Steps toward a nanobody for a bacterial carrier domain

The surface at issue is a patch of two helical stretches and the loops beside them, where greasy side chains sit among acidic ones. It belongs to a carrier domain-containing protein from Actinomycetes; such domains typically ferry attached intermediates between enzymes. The binder is a nanobody, a single antibody domain that usually grips its target through three variable loops. Structures and outcomes alike are computed here, from a model's own judgement of the interface, and nothing is measured.

Target sequence: MENTELAERLRAVFTDVMGTPPVNGLKTMPEDTENWDSLAQVRLFTAVERDFGLVLPKQLMLIGPDLGAFATAMDSAQ

Starting binder sequence: EVQLVESGGGLVQAGGSLRLSCVASGITISSSYLAWYRQPPGNERDWVATIWQGLTGSADSVKGRFTVSRDNAKNTLYLQMNSLEPEDTATYYCWDADNKIWGQGTLVTVSS

Both chains are numbered sequentially from their first residue. On the target, the patch comprises P30, E31, S38, Q41 and V42 in helices, with T33, E34, W36 and D37 in the loop between; then K58, Q59, M61 and L62 in a helix, followed by I63, G64 and P65. The model cannot place the starting binder on the target with confidence, so its contacts are unknown. It is the first incumbent, and each step is compared with the incumbent of the moment.

1. Introducing T to F at position 50 (second loop) and K to E at position 100 (third loop) into the binder is predicted to decrease its affinity for the target. The incumbent stays. Neither binder has a trustworthy placement, so no contact explains the loss. One plausible factor is charge: E replaces a positive side chain with a negative one, and this patch of the target is already acidic. The pair leaves the share of each swap open.

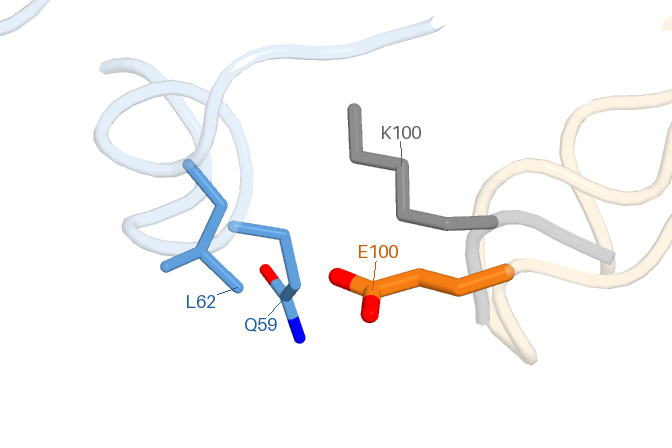
Close-up of K to E at position 100, with the old binder laid onto the new pose, the old side chain in gray, the new one in orange, and target residues Q59 and L62 in blue. Dashes in these pictures mark polar contacts in a single prediction; a bond that most other predictions lack is treated as absent in the text.

2. Binding of the target by this binder after D to A at position 98 and K to Y at position 100, both in the third loop, is predicted to deteriorate. The incumbent is kept. A is small and cannot replace the charge or hydrogen-bonding groups of D, while Y gives up the positive charge of K. Either change could matter, but the uncertain poses do not show which does.

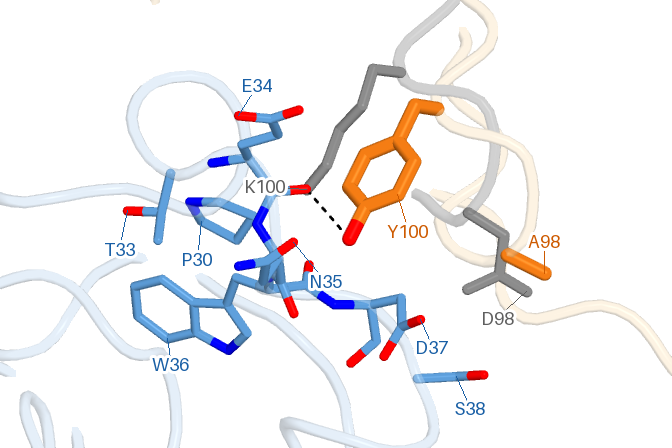
Close-up of D to A at position 98 and K to Y at position 100, with target residues including P30, E34, W36, D37 and S38.

3. L to V at position 55, in the second loop, yields a binder that, compared to the incumbent, is predicted to grip the target less firmly. The incumbent remains. Both side chains are greasy, but V is shorter, so the loss may reflect reduced reach. With no reliable contacts before or after, that remains a guess from size alone.

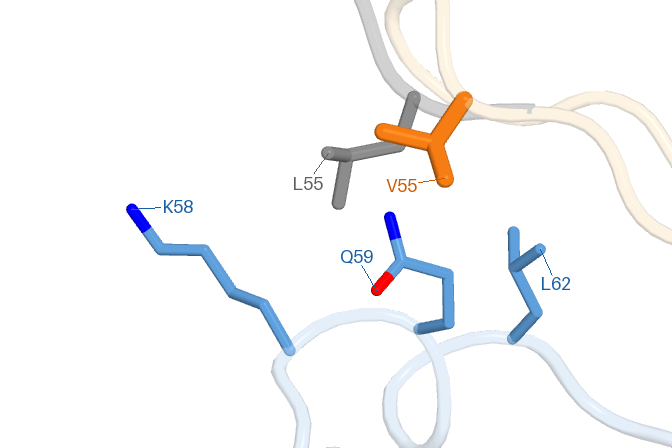
Close-up of L to V at position 55, with target residues K58, Q59 and L62.

4. Introducing L to H at position 55 and D to L at position 98 into the binder is expected to decrease its affinity for the target. The incumbent carries on. The step puts a polar ring where a greasy chain was, and a greasy chain where an acid was. This exchange of character at two loops may be what costs the design, though the two effects cannot be separated.

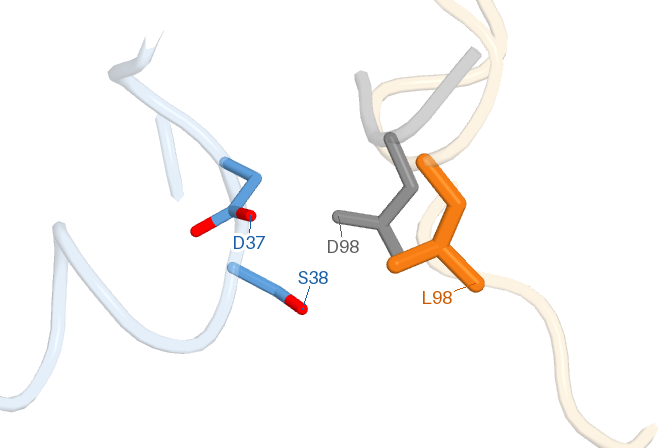
Close-up of D to L at position 98, with target residues D37 and S38.

5. Binding of the target by this binder after Y to R at position 33 (first loop) and K to R at position 100 is predicted to deteriorate. The incumbent is unchanged. The swap at 100 keeps the positive charge, whereas the one at 33 replaces an aromatic ring with a long charged chain. The latter is the larger chemical change and so the likelier cause, but this step does not isolate it.

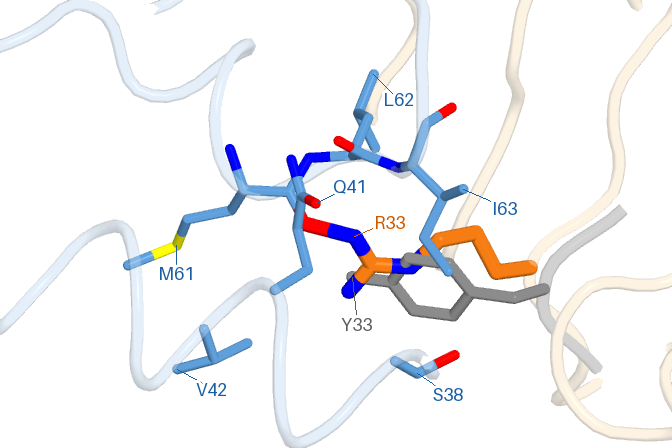
Close-up of Y to R at position 33, with target residues S38, Q41, V42, M61, L62 and I63.

6. W to F at position 95, in the third loop, yields a binder that, compared to the incumbent, is predicted to grip the target about as firmly. Without a gain, the incumbent stays. F is smaller than W and lacks its ring NH, but it remains aromatic and greasy, which may be why little changes. No dependable contact is available to test this.

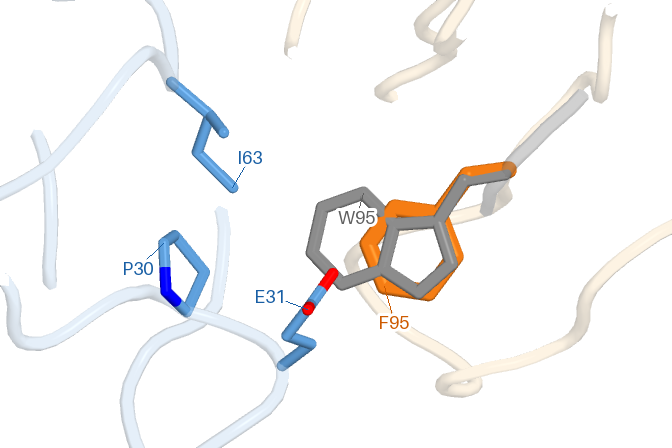
Close-up of W to F at position 95, with target residues P30, E31 and I63.

7. Introducing D to H at position 98 into the binder is predicted to decrease its affinity for the target. The incumbent holds its place. This swap stands alone, so the loss belongs to position 98. H can still form hydrogen bonds, but it is bulkier than D and lacks its negative charge; one or both differences may matter. The model offers no firm contacts on either side.

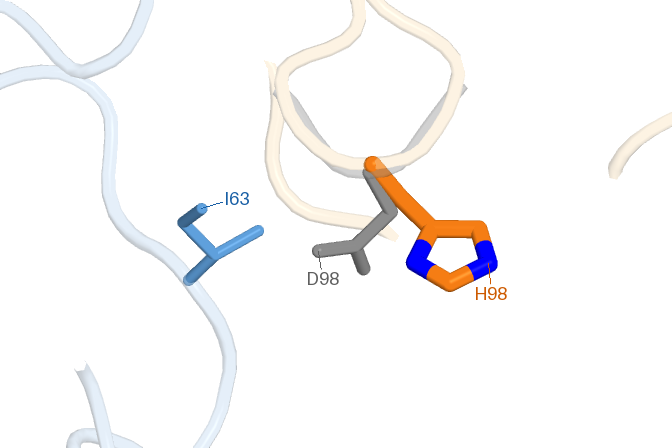
Close-up of D to H at position 98, with the old binder laid onto the new pose and target residue I63.

8. Binding of the target by this binder after Y to R at position 33 is computed to deteriorate. The incumbent is retained. R is tested here without a partner, so the swap is unfavorable by itself. Losing an aromatic ring in favor of a charged, flexible chain is a reasonable explanation, although no settled pose shows what the ring was touching.

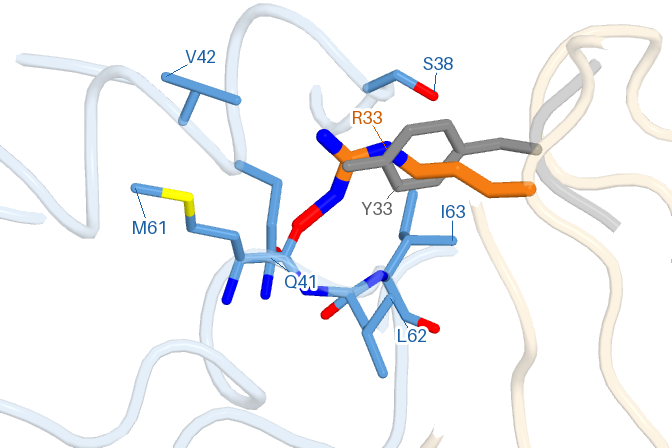
Close-up of Y to R at position 33 alone, with target residues S38, Q41, V42, M61, L62 and I63.

9. G to L at position 57 (second loop) and D to S at position 98 yields a binder that, compared to the incumbent, is predicted to grip the target less firmly. The incumbent goes forward again. S is small and polar like D but uncharged, and L adds bulk where G has no side chain. Either could contribute, and the contacts are too uncertain to decide.

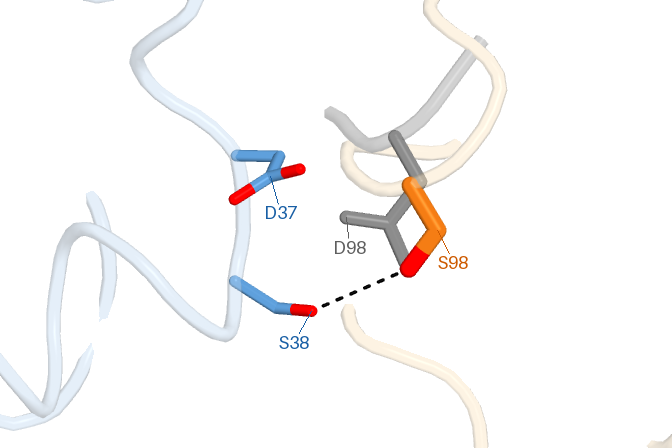
Close-up of D to S at position 98, with target residues D37 and S38.

10. Introducing W to Y at position 95 and K to N at position 100 into the binder is expected to decrease its affinity for the target. The incumbent stays. Y keeps an aromatic ring at 95, while N is shorter than K and uncharged. The lost charge is one possible reason, but the paired swaps and unreliable poses leave the cause unresolved.

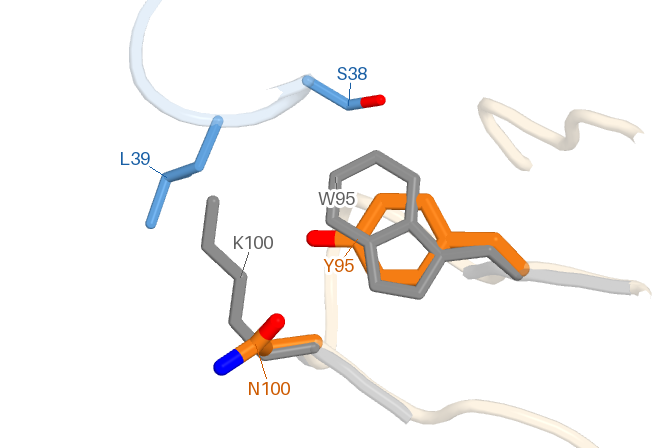
Close-up of W to Y at position 95 and K to N at position 100, with the old binder laid onto the new pose and target residues S38 and L39.

11. Binding of the target by this binder after L to V at position 55 and G to W at position 57 is predicted to deteriorate. The incumbent is kept. V at 55 is already unfavorable alone in step 3, so it may account for the result. Whether the very large W adds to the damage cannot be read from this pair.

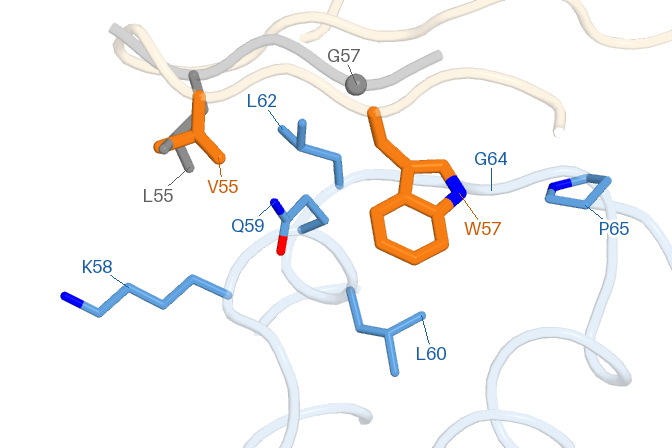
Close-up of L to V at position 55 and G to W at position 57, with target residues including K58, Q59, L62 and P65.

12. L to Y at position 55 and D to L at position 98 yields a binder that, compared to the incumbent, is predicted to grip the target less firmly. The incumbent remains. Y is larger than L and carries a polar hydroxyl, while L at 98 again removes the acid. Loss of that acid is a plausible cause, since H alone at 98 also fares worse, but Y may contribute too.

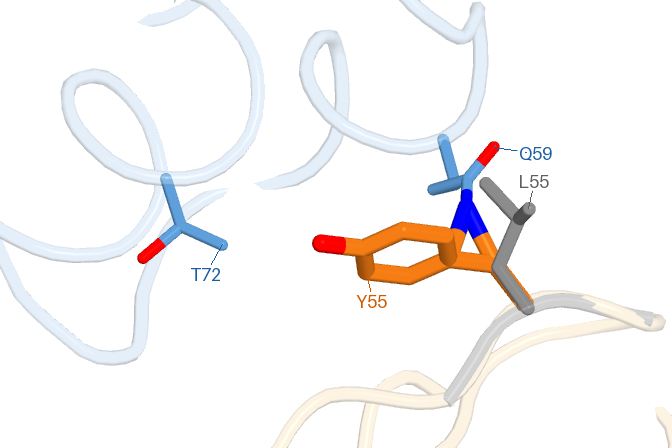
Close-up of L to Y at position 55, with the old binder laid onto the new pose and target residues Q59 and T72.

13. Introducing A to L at position 97, in the third loop, into the binder is predicted to increase its affinity for the target. The new binder becomes the incumbent. It now has a confident pose, in which L97 rests against the target's P30, D37 and S38. The larger greasy side chain probably covers surface that A is too small to reach, P30 above all.

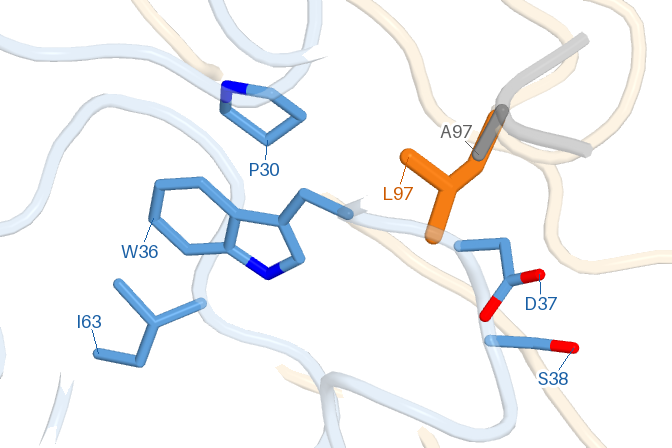
Close-up of A to L at position 97, with target residues P30, W36, D37, S38 and I63.

14. Binding of the target by this binder after G to F at position 57 is predicted to deteriorate. The incumbent with L97 stays. There, G57 makes only slight contact with the target's L62; with F, the confident placement disappears. A large ring is probably too bulky for this close spot, even though it is greasy.

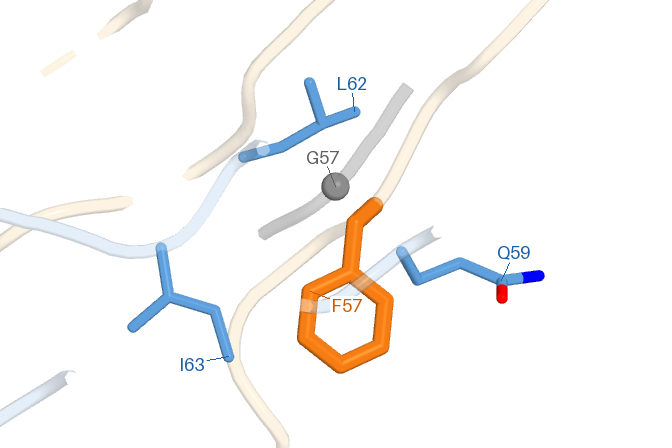
Close-up of G to F at position 57, with target residues Q59, L62 and I63.

15. T to H at position 56 (second loop) and L to M at position 97 yields a binder that, compared to the incumbent, is predicted to grip the target about as firmly. The incumbent is not replaced. M97 keeps P30 and D37 but trades S38 for W36, and W95 now leans on P30. H56 adds a marginal touch on Q59 to the one on L62. L and M are both greasy and similar in size, which fits the small difference.

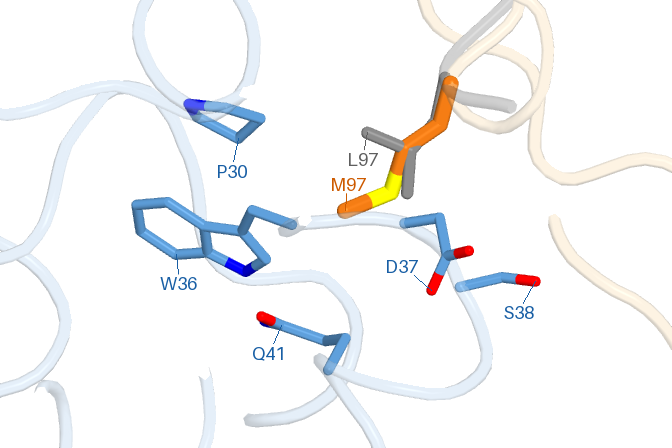
Close-up of L to M at position 97, with target residues P30, W36, D37, S38 and Q41.

16. Introducing Y to F at position 33 and G to A at position 57 into the binder is predicted to increase its affinity for the target by a large margin. This binder becomes the incumbent. Y33 had touched S38 and L62 and hydrogen-bonded to the backbone of M61 and L62; F33 keeps only S38. A57, meanwhile, gains a fuller contact with L62. That small greasy contact may help, but the lost bonds would suggest the opposite result, so the contacts explain the gain only in part. The pair does not divide the credit.

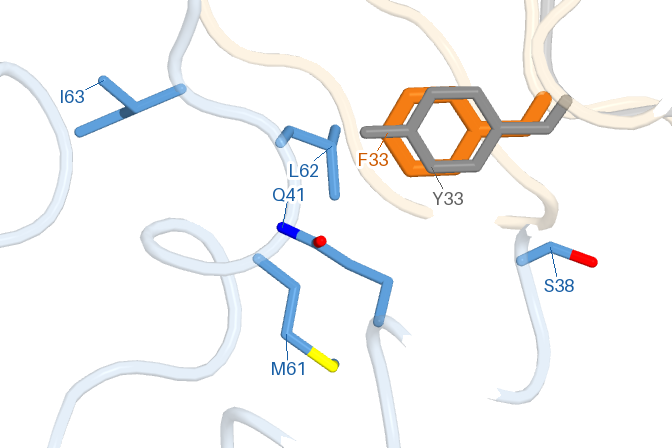
Close-up of Y to F at position 33, with target residues S38, Q41, M61, L62 and I63.

17. Binding of the target by this binder after I to V at position 29 (first loop) and W to F at position 52 (second loop) is predicted to improve. The result is the new incumbent. Position 29 has no steady target contact before or after. F52 keeps S38, V42 and L62 but gives up M61, while W95 gains a hydrogen bond to E31. That new polar link may outweigh the lost contact, though neither swap can be credited alone.

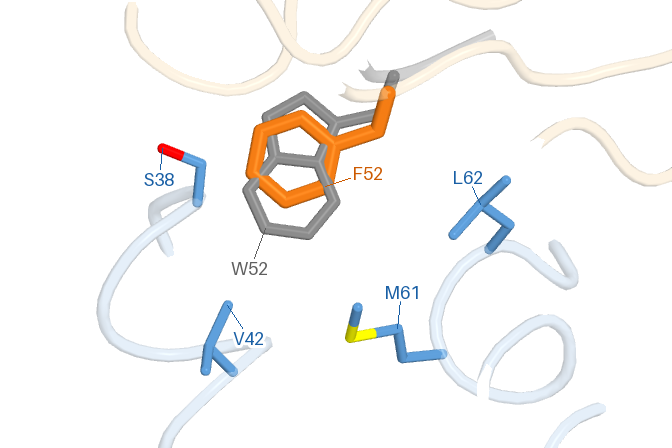
Close-up of W to F at position 52, with target residues S38, V42, M61 and L62.

18. D to F at position 98 yields a binder that, compared to the incumbent, is predicted to grip the target far less firmly. The incumbent stands. In it, D98 hydrogen-bonds to both the side chain and the backbone of S38, despite lying near the like-charged D37. F cannot make those side-chain bonds, which probably explains the loss, and the confident pose goes with them.

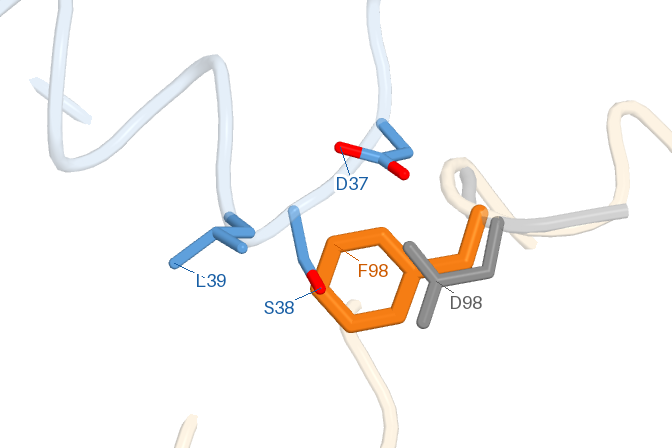
Close-up of D to F at position 98, with the variant laid onto the earlier design's pose and target residues D37, S38 and L39.

19. Introducing L to R at position 55 into the binder is predicted to decrease its affinity for the target by a large margin. The incumbent is retained. L55 lies against K58, Q59 and L62; R55 keeps only L62. The hydrogen bond from W95 to E31 also disappears, while K100 gains contact with E34. A positive side chain is probably a poor neighbor for K58.

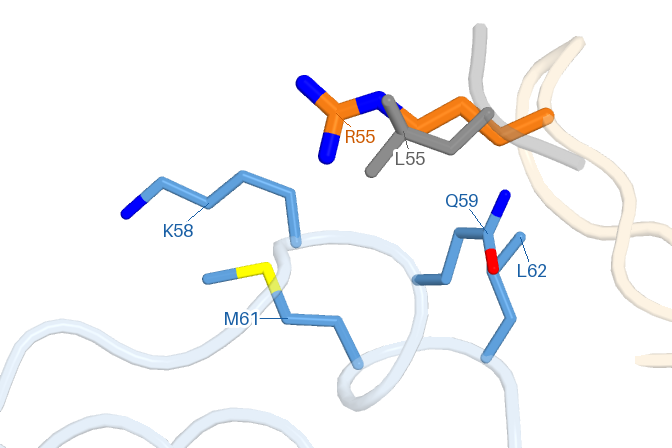
Close-up of L to R at position 55, with target residues K58, Q59, M61 and L62.

The best design overall is the binder from step 17, predicted to be far better than the start. It carries V29, F33, F52, A57 and L97.

Final binder sequence: EVQLVESGGGLVQAGGSLRLSCVASGITVSSSFLAWYRQPPGNERDWVATIFQGLTASADSVKGRFTVSRDNAKNTLYLQMNSLEPEDTATYYCWDLDNKIWGQGTLVTVSS

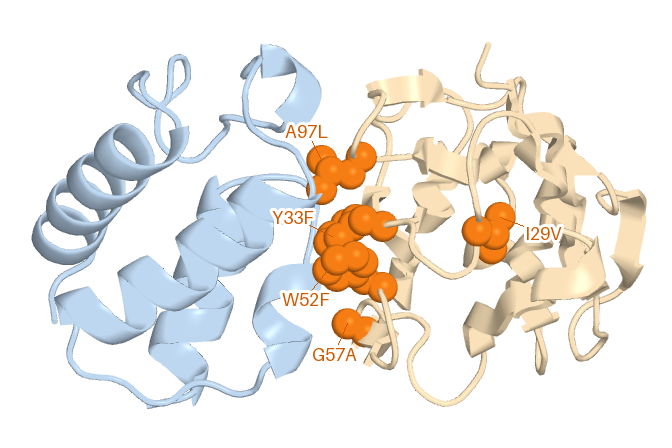
The whole final complex, with the target in pale blue, the binder in pale orange, and the side chains that differ from the start shown as orange spheres.

What this target wants from a binder, as far as the predictions go, is a greasy second loop against one helix and a third loop that combines greasy and polar contacts around the other. In the final model, F52, L55 and A57 gather on L62, joined by F33 and T50, which also hydrogen-bonds to the L62 backbone. The predictions favor L at 55: V and R each lose when tried alone, and H and Y lose in pairs. At 57 they favor a small side chain. F fails alone, L and W fail in company, and A appears only alongside F33, so its own value is unproven.

In the third loop, 97 suits a medium-sized greasy side chain, L or M, against P30. Position 98 calls for D, which bonds to S38; every replacement tried loses, with H and F doing so alone. An aromatic residue suits 95, where W can also reach E31. K100 touches P30 and hydrogen-bonds to the backbone of E34 and W36, so keeping it is sensible, though it is never tested alone. The unaltered framework residues Y37, W47 and W102 add contacts with I63, G64, P65 and E31.

The predictions advise against R at 33 or 55, large side chains at 57, and any loss of the acid at 98. F at 33 and at 52 appears in improved designs, but always with a partner swap, so both are promising choices, not settled rules.